# Shaping a minibinder against a DUF523 protein

Our target is a DUF523 domain-containing protein from Bacillota.

Here is its sequence: MVRIMQMFADGRSRKVVFLAHCLLNQNAISDGTAVYPAAFRELVQFFLEHQVGIVQLPCPELCCLGLDRGNRLGAQSPVTEENTRIRAAMQAPAPSRMLEDLVESVMHQVLEYHRYGFRIIAFLGANRSPNCGVETTSDRNQEMPGRGLFLGALEDRIRAAGLEIPLLGVKASDDLLNLFARLRPLL

And here is our starting design, a helical minibinder of 88 residues: VPDLTTPEGREQRRLQAEARFALFQLYMADVAADGGAESEAEAEERRQLYQAAINGVTDPNFDEDAFAASSDDEDMVRRILRVLRRVR

The two are predicted to dock like this:
């Protein structure tokens, strides 16, 4: 039997991070909420300079509800109210089944990297998000402590597999260098 | 805060994003130049100075003279203020 630690012994770092879709693609987020034209470039540069490969998560809301999340007037509502509507819409039967399929697809990648002894540095979510929140999410028309539906489901599956992978939430408005100080020990 | 429904506001936000990124690049270069030889206190002071500058990109009340007085490192302050003036 070939020892798993001998496989993939080439120029690769064997380190990966999973990022919420919107951190690499602001075009996918809710109407009225984008603060960057494309990506959170500082975050990308940070991981690449530390030889960490970036795995982009699917955007659960885009995949399950569409780009407008089923509301052409979404930008006219307060963000946490629209996020609360989105949270509820994601729990309908069809979106829920699609979300489970996305979770399974991501978990396959997590388990494959783990199987071969790669380091999964963290999952980075988007705080306040009803799906990708980590420390905070949106519910009851307000930002509140708790996981988003997607990151929460992923966390449950990671724990069920016996894995310990840090989950961290970010916002575009956060103090950047404090975020990187929190990330650096994980490298 | 720029009005992102107008072309002018979107352009201002783009310039702010570029200035934030340029400050981040300066920070990373300064960290690399020290090669990890600095004390924890020196590293924290640099981080706080750069974070204040990054926050200043979008702060209409940012005071350049107060910022310059907050550090003895005149060369670092000068490089930072050059970036901030792109958007202020």
């Amino acid at each position: 039997m070939v020892r798993i630690m001998q496989m993939f012994a080439d120029g690769r770092s064997r380190k990966v991070v999973f990022l919420a879709h919107c951190l690499l693609n602001q075009n996918a987020i809710s109407d009225g909420t984008a603060v960057y034209p494309a990506a959170f470039r500082e975050l990308v540069q940070f991981f690449l300079e530390h030889q960490v490969g970036i795995v982009q998560l699917p955007c659960p809301e885009l995949c399950c509800l569409g780009l407008d999340r089923g509301n052409r007037l979404g930008a006219q509502s307060p963000v946490t109210e629209e996020n609360t509507r989105i949270r509820a819409a994601m729990q309908a039967p069809a979106p829920s089944r699609m979300l489970e399929d996305l979770v399974e697809s991501v978990m396959h990648q997590v388990l494959e990297y783990h199987r071969y002894g790669f380091r999964i540095i963290a999952f980075l979510g988007a705080n306040r998000s009803p799906n990708c929140g980590v420390e905070t999410t949106s519910d009851r028309n307000q930002e509140m402590p708790g996981r988003g539906l997607f990151l929460g489901a992923l966390e449950d599956r990671i724990r069920a597999a016996g894995l310990e992978i840090p989950l961290l939430g970010v916002k575009a408005s956060d103090d950047l260098l404090n975020l990187f100080a929190r990330l650096r020990p994980l490298l | 805060v720029p009005d992102l429904t107008t072309p002018e506001g979107r352009e201002q936000r783009r310039l702010q994003a570029e200035a934030r990124f340029a400050l981040f690049q300066l920070y990373m270069a300064d960290v690399a130049a020290d090669g990890g030889a600095e004390s924890e206190a020196e590293a924290e002071e640099r981080r706080q100075l750069y974070q204040a500058a990054i926050n200043g990109v979008t702060d209409p009340n940012f005071d350049e003279d107060a910022f310059a007085a907050s550090s003895d490192d005149e060369d670092m302050v000068r490089r930072i203020l050059r970036v901030l003036r792109r958007v202020r």

The site on the target has three parts. A loop carries V35, Y36 and P37. A helix presents R41, E42, Q45, F46 and E49. Beside it, the stretch from D175 to R184 offers the hydrophobic side chains of L176, L177 and F180.

Every structure and binding outcome here comes from a prediction model, and none is measured. Each variant makes its substitutions in the binder, building on the best design so far, and is compared with that design.

## Along the target's R41–E49 helix

We begin with F21→R, in the binder's first helix, where the phenylalanine lies against target R41, E42 and Q45. Predicted affinity falls sharply, and the model cannot place the binder reliably. Arginine gives up the aromatic ring and brings a positive charge near target R41, and either could be responsible. We keep F21.

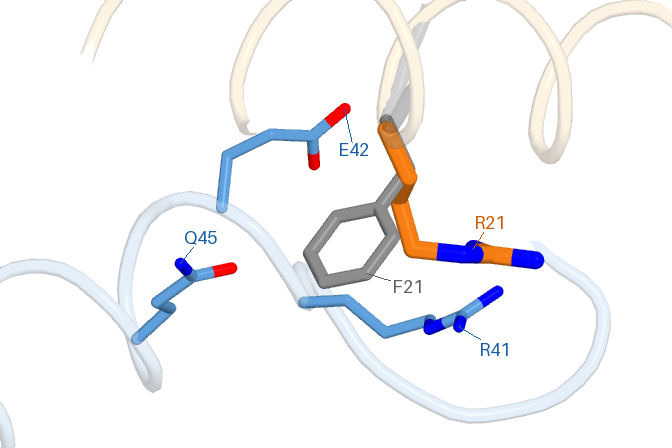
F21→R is laid onto the earlier design's pose beside target R41, E42 and Q45, with the old side chain gray, the new one orange and the target's residues blue. These views use one predicted model apiece and draw its polar contacts as dashes; the discussion ignores those that don't recur across predictions.

One helical turn along, we try Q25→L. The glutamine only grazes target Q45. This variant is expected to be a stronger binder, and we carry it forward. Leucine settles against Q45, probably covering the nonpolar stem of that polar side chain.

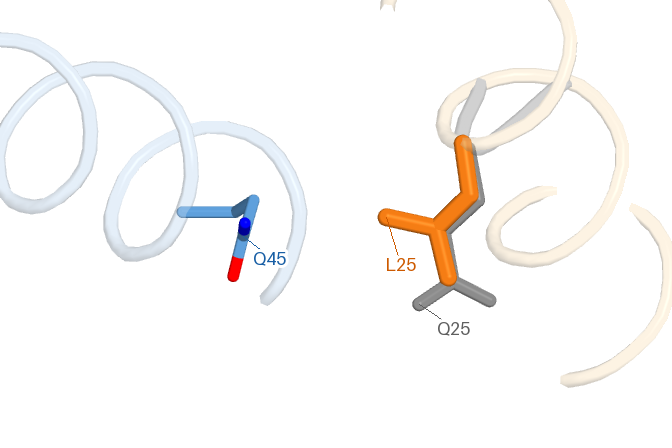
Q25→L is shown with target Q45.

Next comes E18→R + L25→F. In the current design, the glutamate just brushes target R41, and the leucine rests on target Q45. The pair is computed to be highly unfavorable, with no dependable binding arrangement. Repulsion between arginines is plausible, as is crowding by the larger ring, but we cannot separate the two.

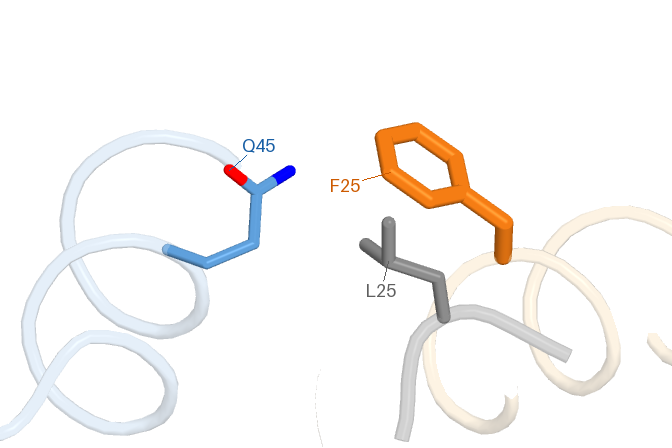
L25→F is laid onto the earlier design's pose beside target Q45.

What about D34→A? This aspartate, late in the first helix, has no lasting contact with the target. Predicted affinity is essentially unchanged. Alanine finds no partner either, which likely explains the indifference, and D34 stays.

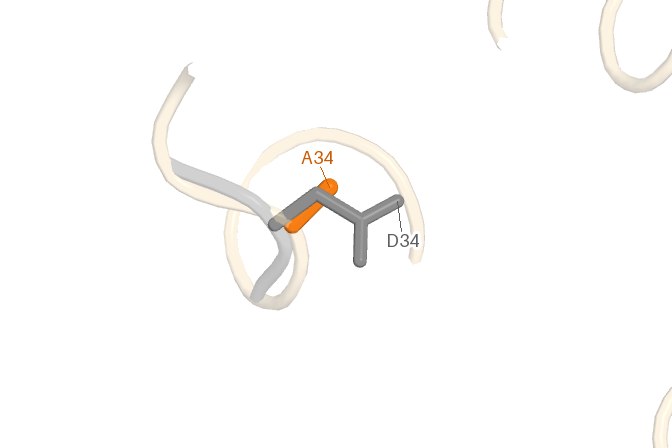
D34→A is shown, with no target residue near enough to draw.

Now take E18→D + L49→Q. The glutamate is still only skimming target R41, while binder L49, in the second helix, is outside the interface. The variant is superior by the score, and we keep both substitutions. D18 forms a salt bridge with target R41, which also gains a hydrogen bond to the backbone of binder A17. Binder Q49 makes no steady contact. The shorter acid may hold the arginine in a better position, though it is not tested alone.

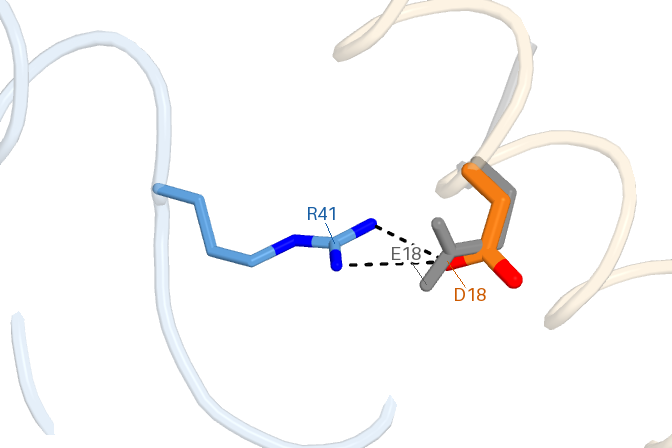
E18→D is shown with target R41.

With F24→W, we change a first-helix ring that spans target E42, Q45, L177 and F180. We expect a weaker binder from this one, so F24 remains. Tryptophan retains those partners, reaches target F46 and hydrogen-bonds to Q45. Elsewhere, binder R20 gains contact with target Y36, but binder L4 and R13 lose their packing against that loop. The larger ring may shift the binder, so that a local gain has a distant cost.

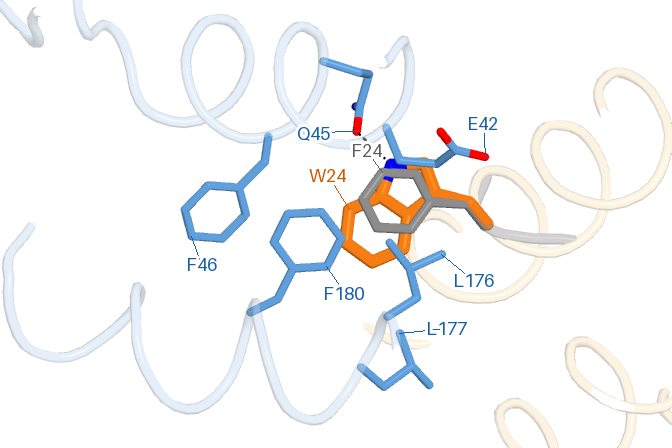
F24→W is shown among target E42, Q45, F46, L176, L177 and F180.

## At the target's Y36 loop

Consider A17→L, in the first helix. The alanine touches target Y36, and its backbone hydrogen-bonds to target R41. Predicted affinity rises greatly, making this the best design so far. Leucine also lies against Y36, and binder R20 now leans on target Y36 and L176. The backbone bond goes, as does the packing of binder L4 and R13 against the loop. A larger hydrophobic side chain presumably covers the tyrosine well enough to outweigh those losses.

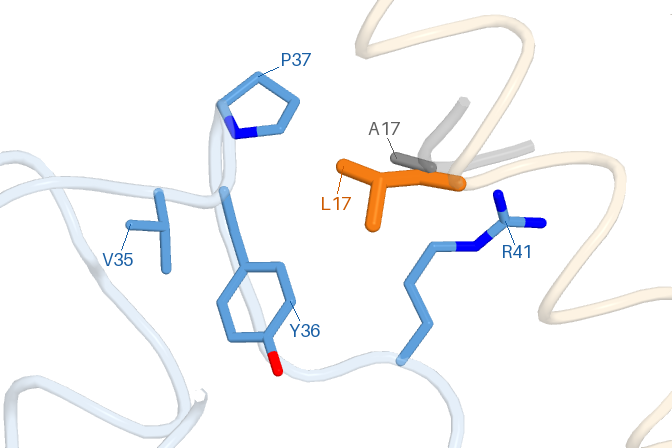
A17→L is shown with target V35, Y36, P37 and R41.

At the same position, L17→P replaces the leucine that meets target Y36. The result is far inferior by the score. Proline makes only glancing contact with target P37, R41 and E42, and binder R13 loses a hydrogen bond to the backbone of target V35. Besides giving up Y36, proline probably disturbs the helix, since it has no backbone amide hydrogen.

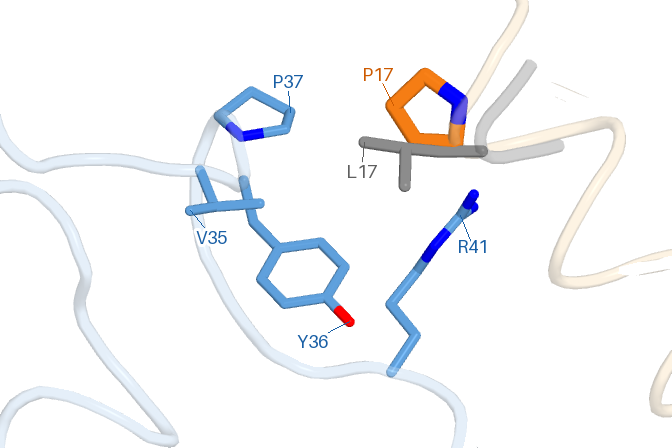
L17→P is shown with target V35, Y36, P37 and R41.

L17→S puts a small polar residue in place of that same Y36 contact. This is computed to be strongly unfavorable, and we stay with leucine. Serine hydrogen-bonds to target R41 through both side chain and backbone, but leaves Y36. Binder R13 and M28 also lose their respective contacts with target V35 and F46. The new hydrogen bonds apparently cannot replace nonpolar burial.

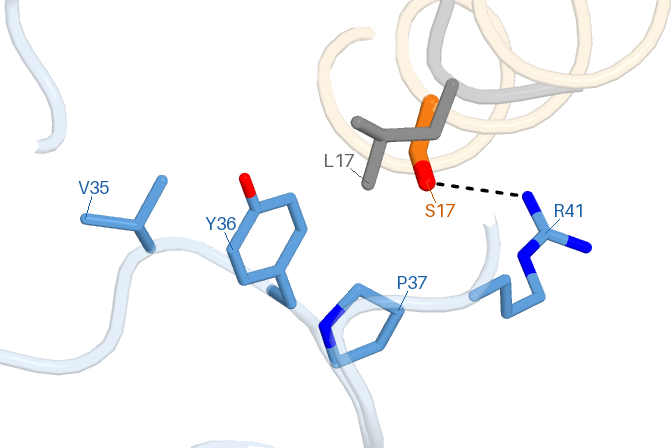
L17→S is shown with target V35, Y36, P37 and R41.

## Around the target's L176, L177 and F180

In the second helix we try V57→L, where the valine has no consistent target partner. The score hardly moves, so V57 is retained. Leucine stays out of the interface too, and although binder I54 loses contact with target L176, that seems to cost little.

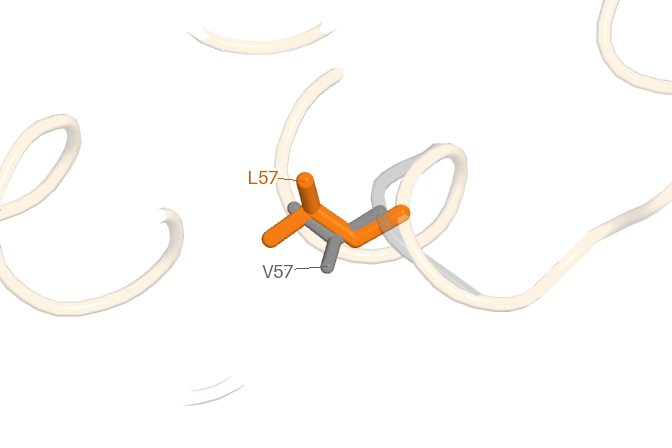
V57→L is shown, with no target residue within drawing range.

Back on the first helix, we have F24→L + Y27→H. The phenylalanine contacts target E42, Q45, L177 and F180, and the tyrosine also rests on L177. Predicted affinity drops steeply, and the model settles on no trustworthy placement. Shrinking both residues may uncover target L177, but this pair cannot tell us how much each contributes.

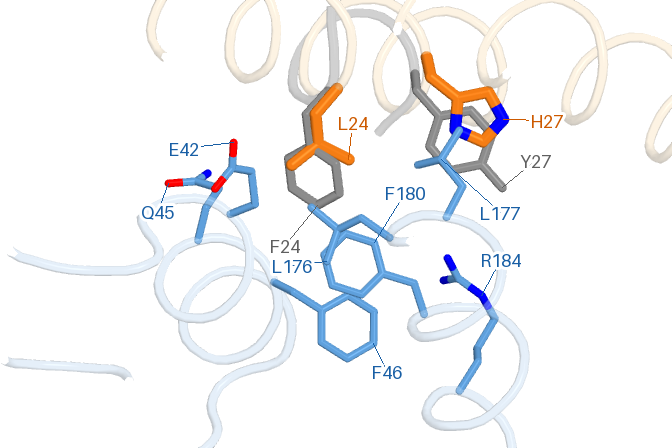
F24→L + Y27→H is shown with target E42, Q45, F46, L176, L177, F180 and R184.

Our next variant is Q51→W. From the second helix, the glutamine lies against target D175 and L177 and hydrogen-bonds to the backbone of L176 and L177. The variant is expected to be a much weaker binder. Tryptophan merely brushes the two leucines, while binder R20, R47 and I54 each lose a contact. Glutamine's amide probably fits the exposed backbone in a way a bulky indole cannot.

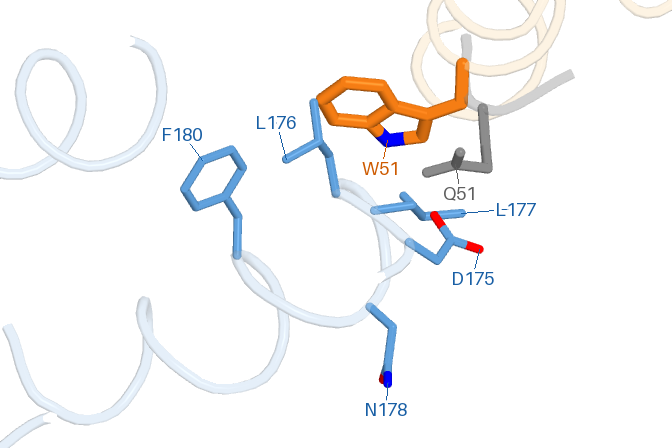
Q51→W is shown with target D175, L176, L177, N178 and F180.

Now we take F24→L alone, again replacing the ring between target E42, Q45, L177 and F180. By the score it is far inferior, so it is damaging even without the histidine. Leucine reaches only E42 and F180. Binder R20 loses its packing against target Y36 and L176, and binder M28 trades target F46 for Q45. Recalling tryptophan, we can infer that this space suits a ring of phenylalanine's size. F24, Y27 and Q51 all stay.

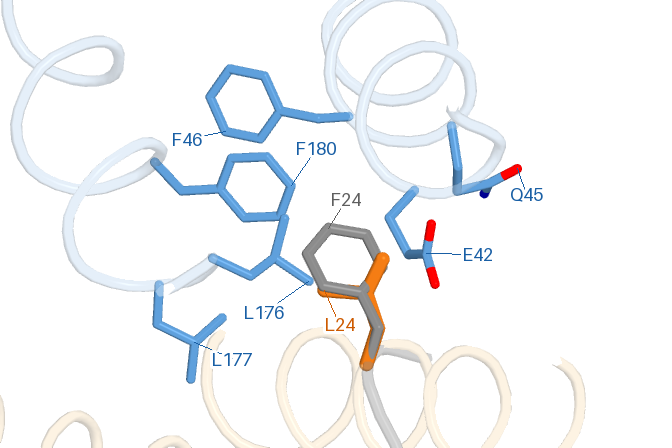
F24→L is shown among target E42, Q45, F46, L176, L177 and F180.

## Across the interface and outside it

L25→E puts an acid where leucine meets target Q45. Predicted affinity falls, and L25 remains. Glutamate makes no stable contact, although binder F24 now reaches target F46. A charged side chain likely prefers water to lying along Q45.

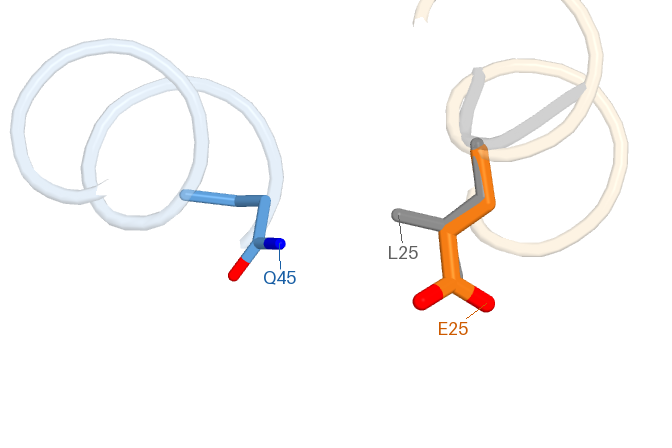
L25→E is shown with target Q45.

In L17→Q + S39→G, we change both the leucine on target Y36 and a binder loop serine with no regular target contact. The combination is computed to be unfavorable and is set aside. Glutamine still lies against Y36 and adds a backbone hydrogen bond to target R41, while glycine stays unengaged. Glutamine's methylenes may partly stand in for leucine, though added loop flexibility could also affect the result.

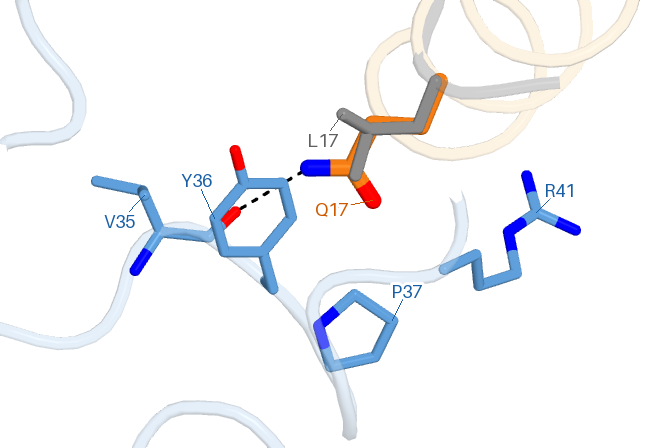
L17→Q is shown with target V35, Y36, P37 and R41.

Then there is D18→A + R47→H. The aspartate forms the salt bridge to target R41. The arginine, on the second helix, touches target L177 and hydrogen-bonds to N178. This variant is predicted to bind far more weakly, and we take neither substitution. Alanine loses touch with the target, and binder R13 loses its bond to target V35. Histidine contacts both L177 and N178 and preserves the hydrogen bond. That makes the missing salt bridge a suspect, but the pair does not prove it.

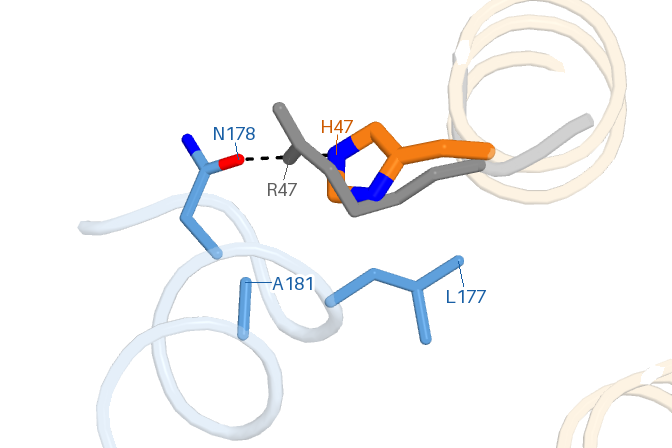
R47→H is shown with target L177, N178 and A181.

E64→R + F67→Y takes us to the third helix, where neither residue steadily engages the target. The score is about level, and we keep the existing residues. Neither new side chain finds a partner. The backbone of binder L17 gains a hydrogen bond to target R41, with no evident benefit.

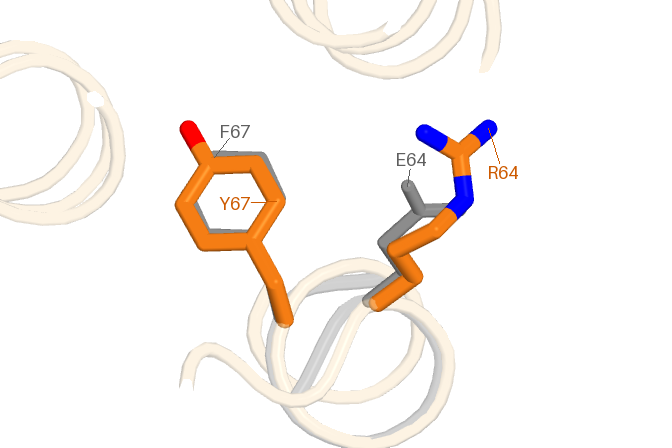
E64→R + F67→Y is shown, with no target residue close enough to appear.

## The interface as a whole

The best design overall carries A17→L + E18→D + Q25→L + L49→Q. It is far superior to the start by the score, and its interface is predicted with confidence.

Its sequence is: VPDLTTPEGREQRRLQLDARFALFLLYMADVAADGGAESEAEAEERRQQYQAAINGVTDPNFDEDAFAASSDDEDMVRRILRVLRRVR

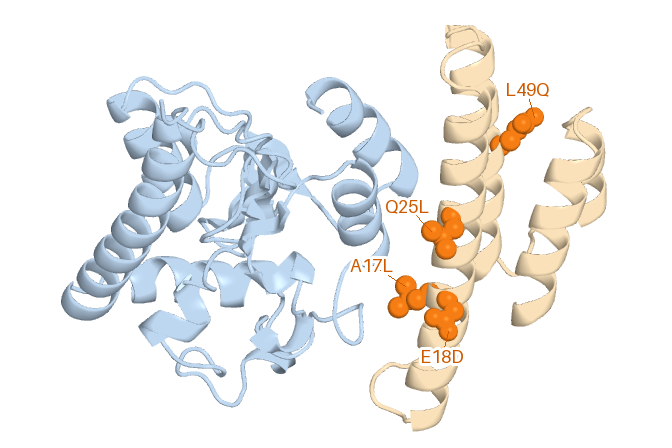
The final complex is shown with the target pale blue, the binder pale orange and the side chains that differ from the start as orange spheres.

So what does this target want? Along the binder's first helix, the predictions favor leucine at 17 against target Y36, a short acid at 18 beside target R41, and leucine at 25 on target Q45. They favor phenylalanine at 21 and 24, the first lying along the target's R41–E49 helix and the second bridging to target L177 and F180. On the second helix, they favor glutamine at 51, bonded to the backbone of target L176 and L177. Binder R13, R20, Y27, M28, R47 and I54 complete the modelled interface, though none is varied alone.

The predictions argue against proline or serine at 17, arginine at 21, glutamate at 25, leucine or tryptophan at 24, and tryptophan at 51. Removing the acid at 18 also looks risky, on the evidence of paired substitutions, while variants that change only positions outside the interface make little difference. Above all, the predictions favor nonpolar side chains sized to their spaces, with polar groups where the target offers a well-placed partner.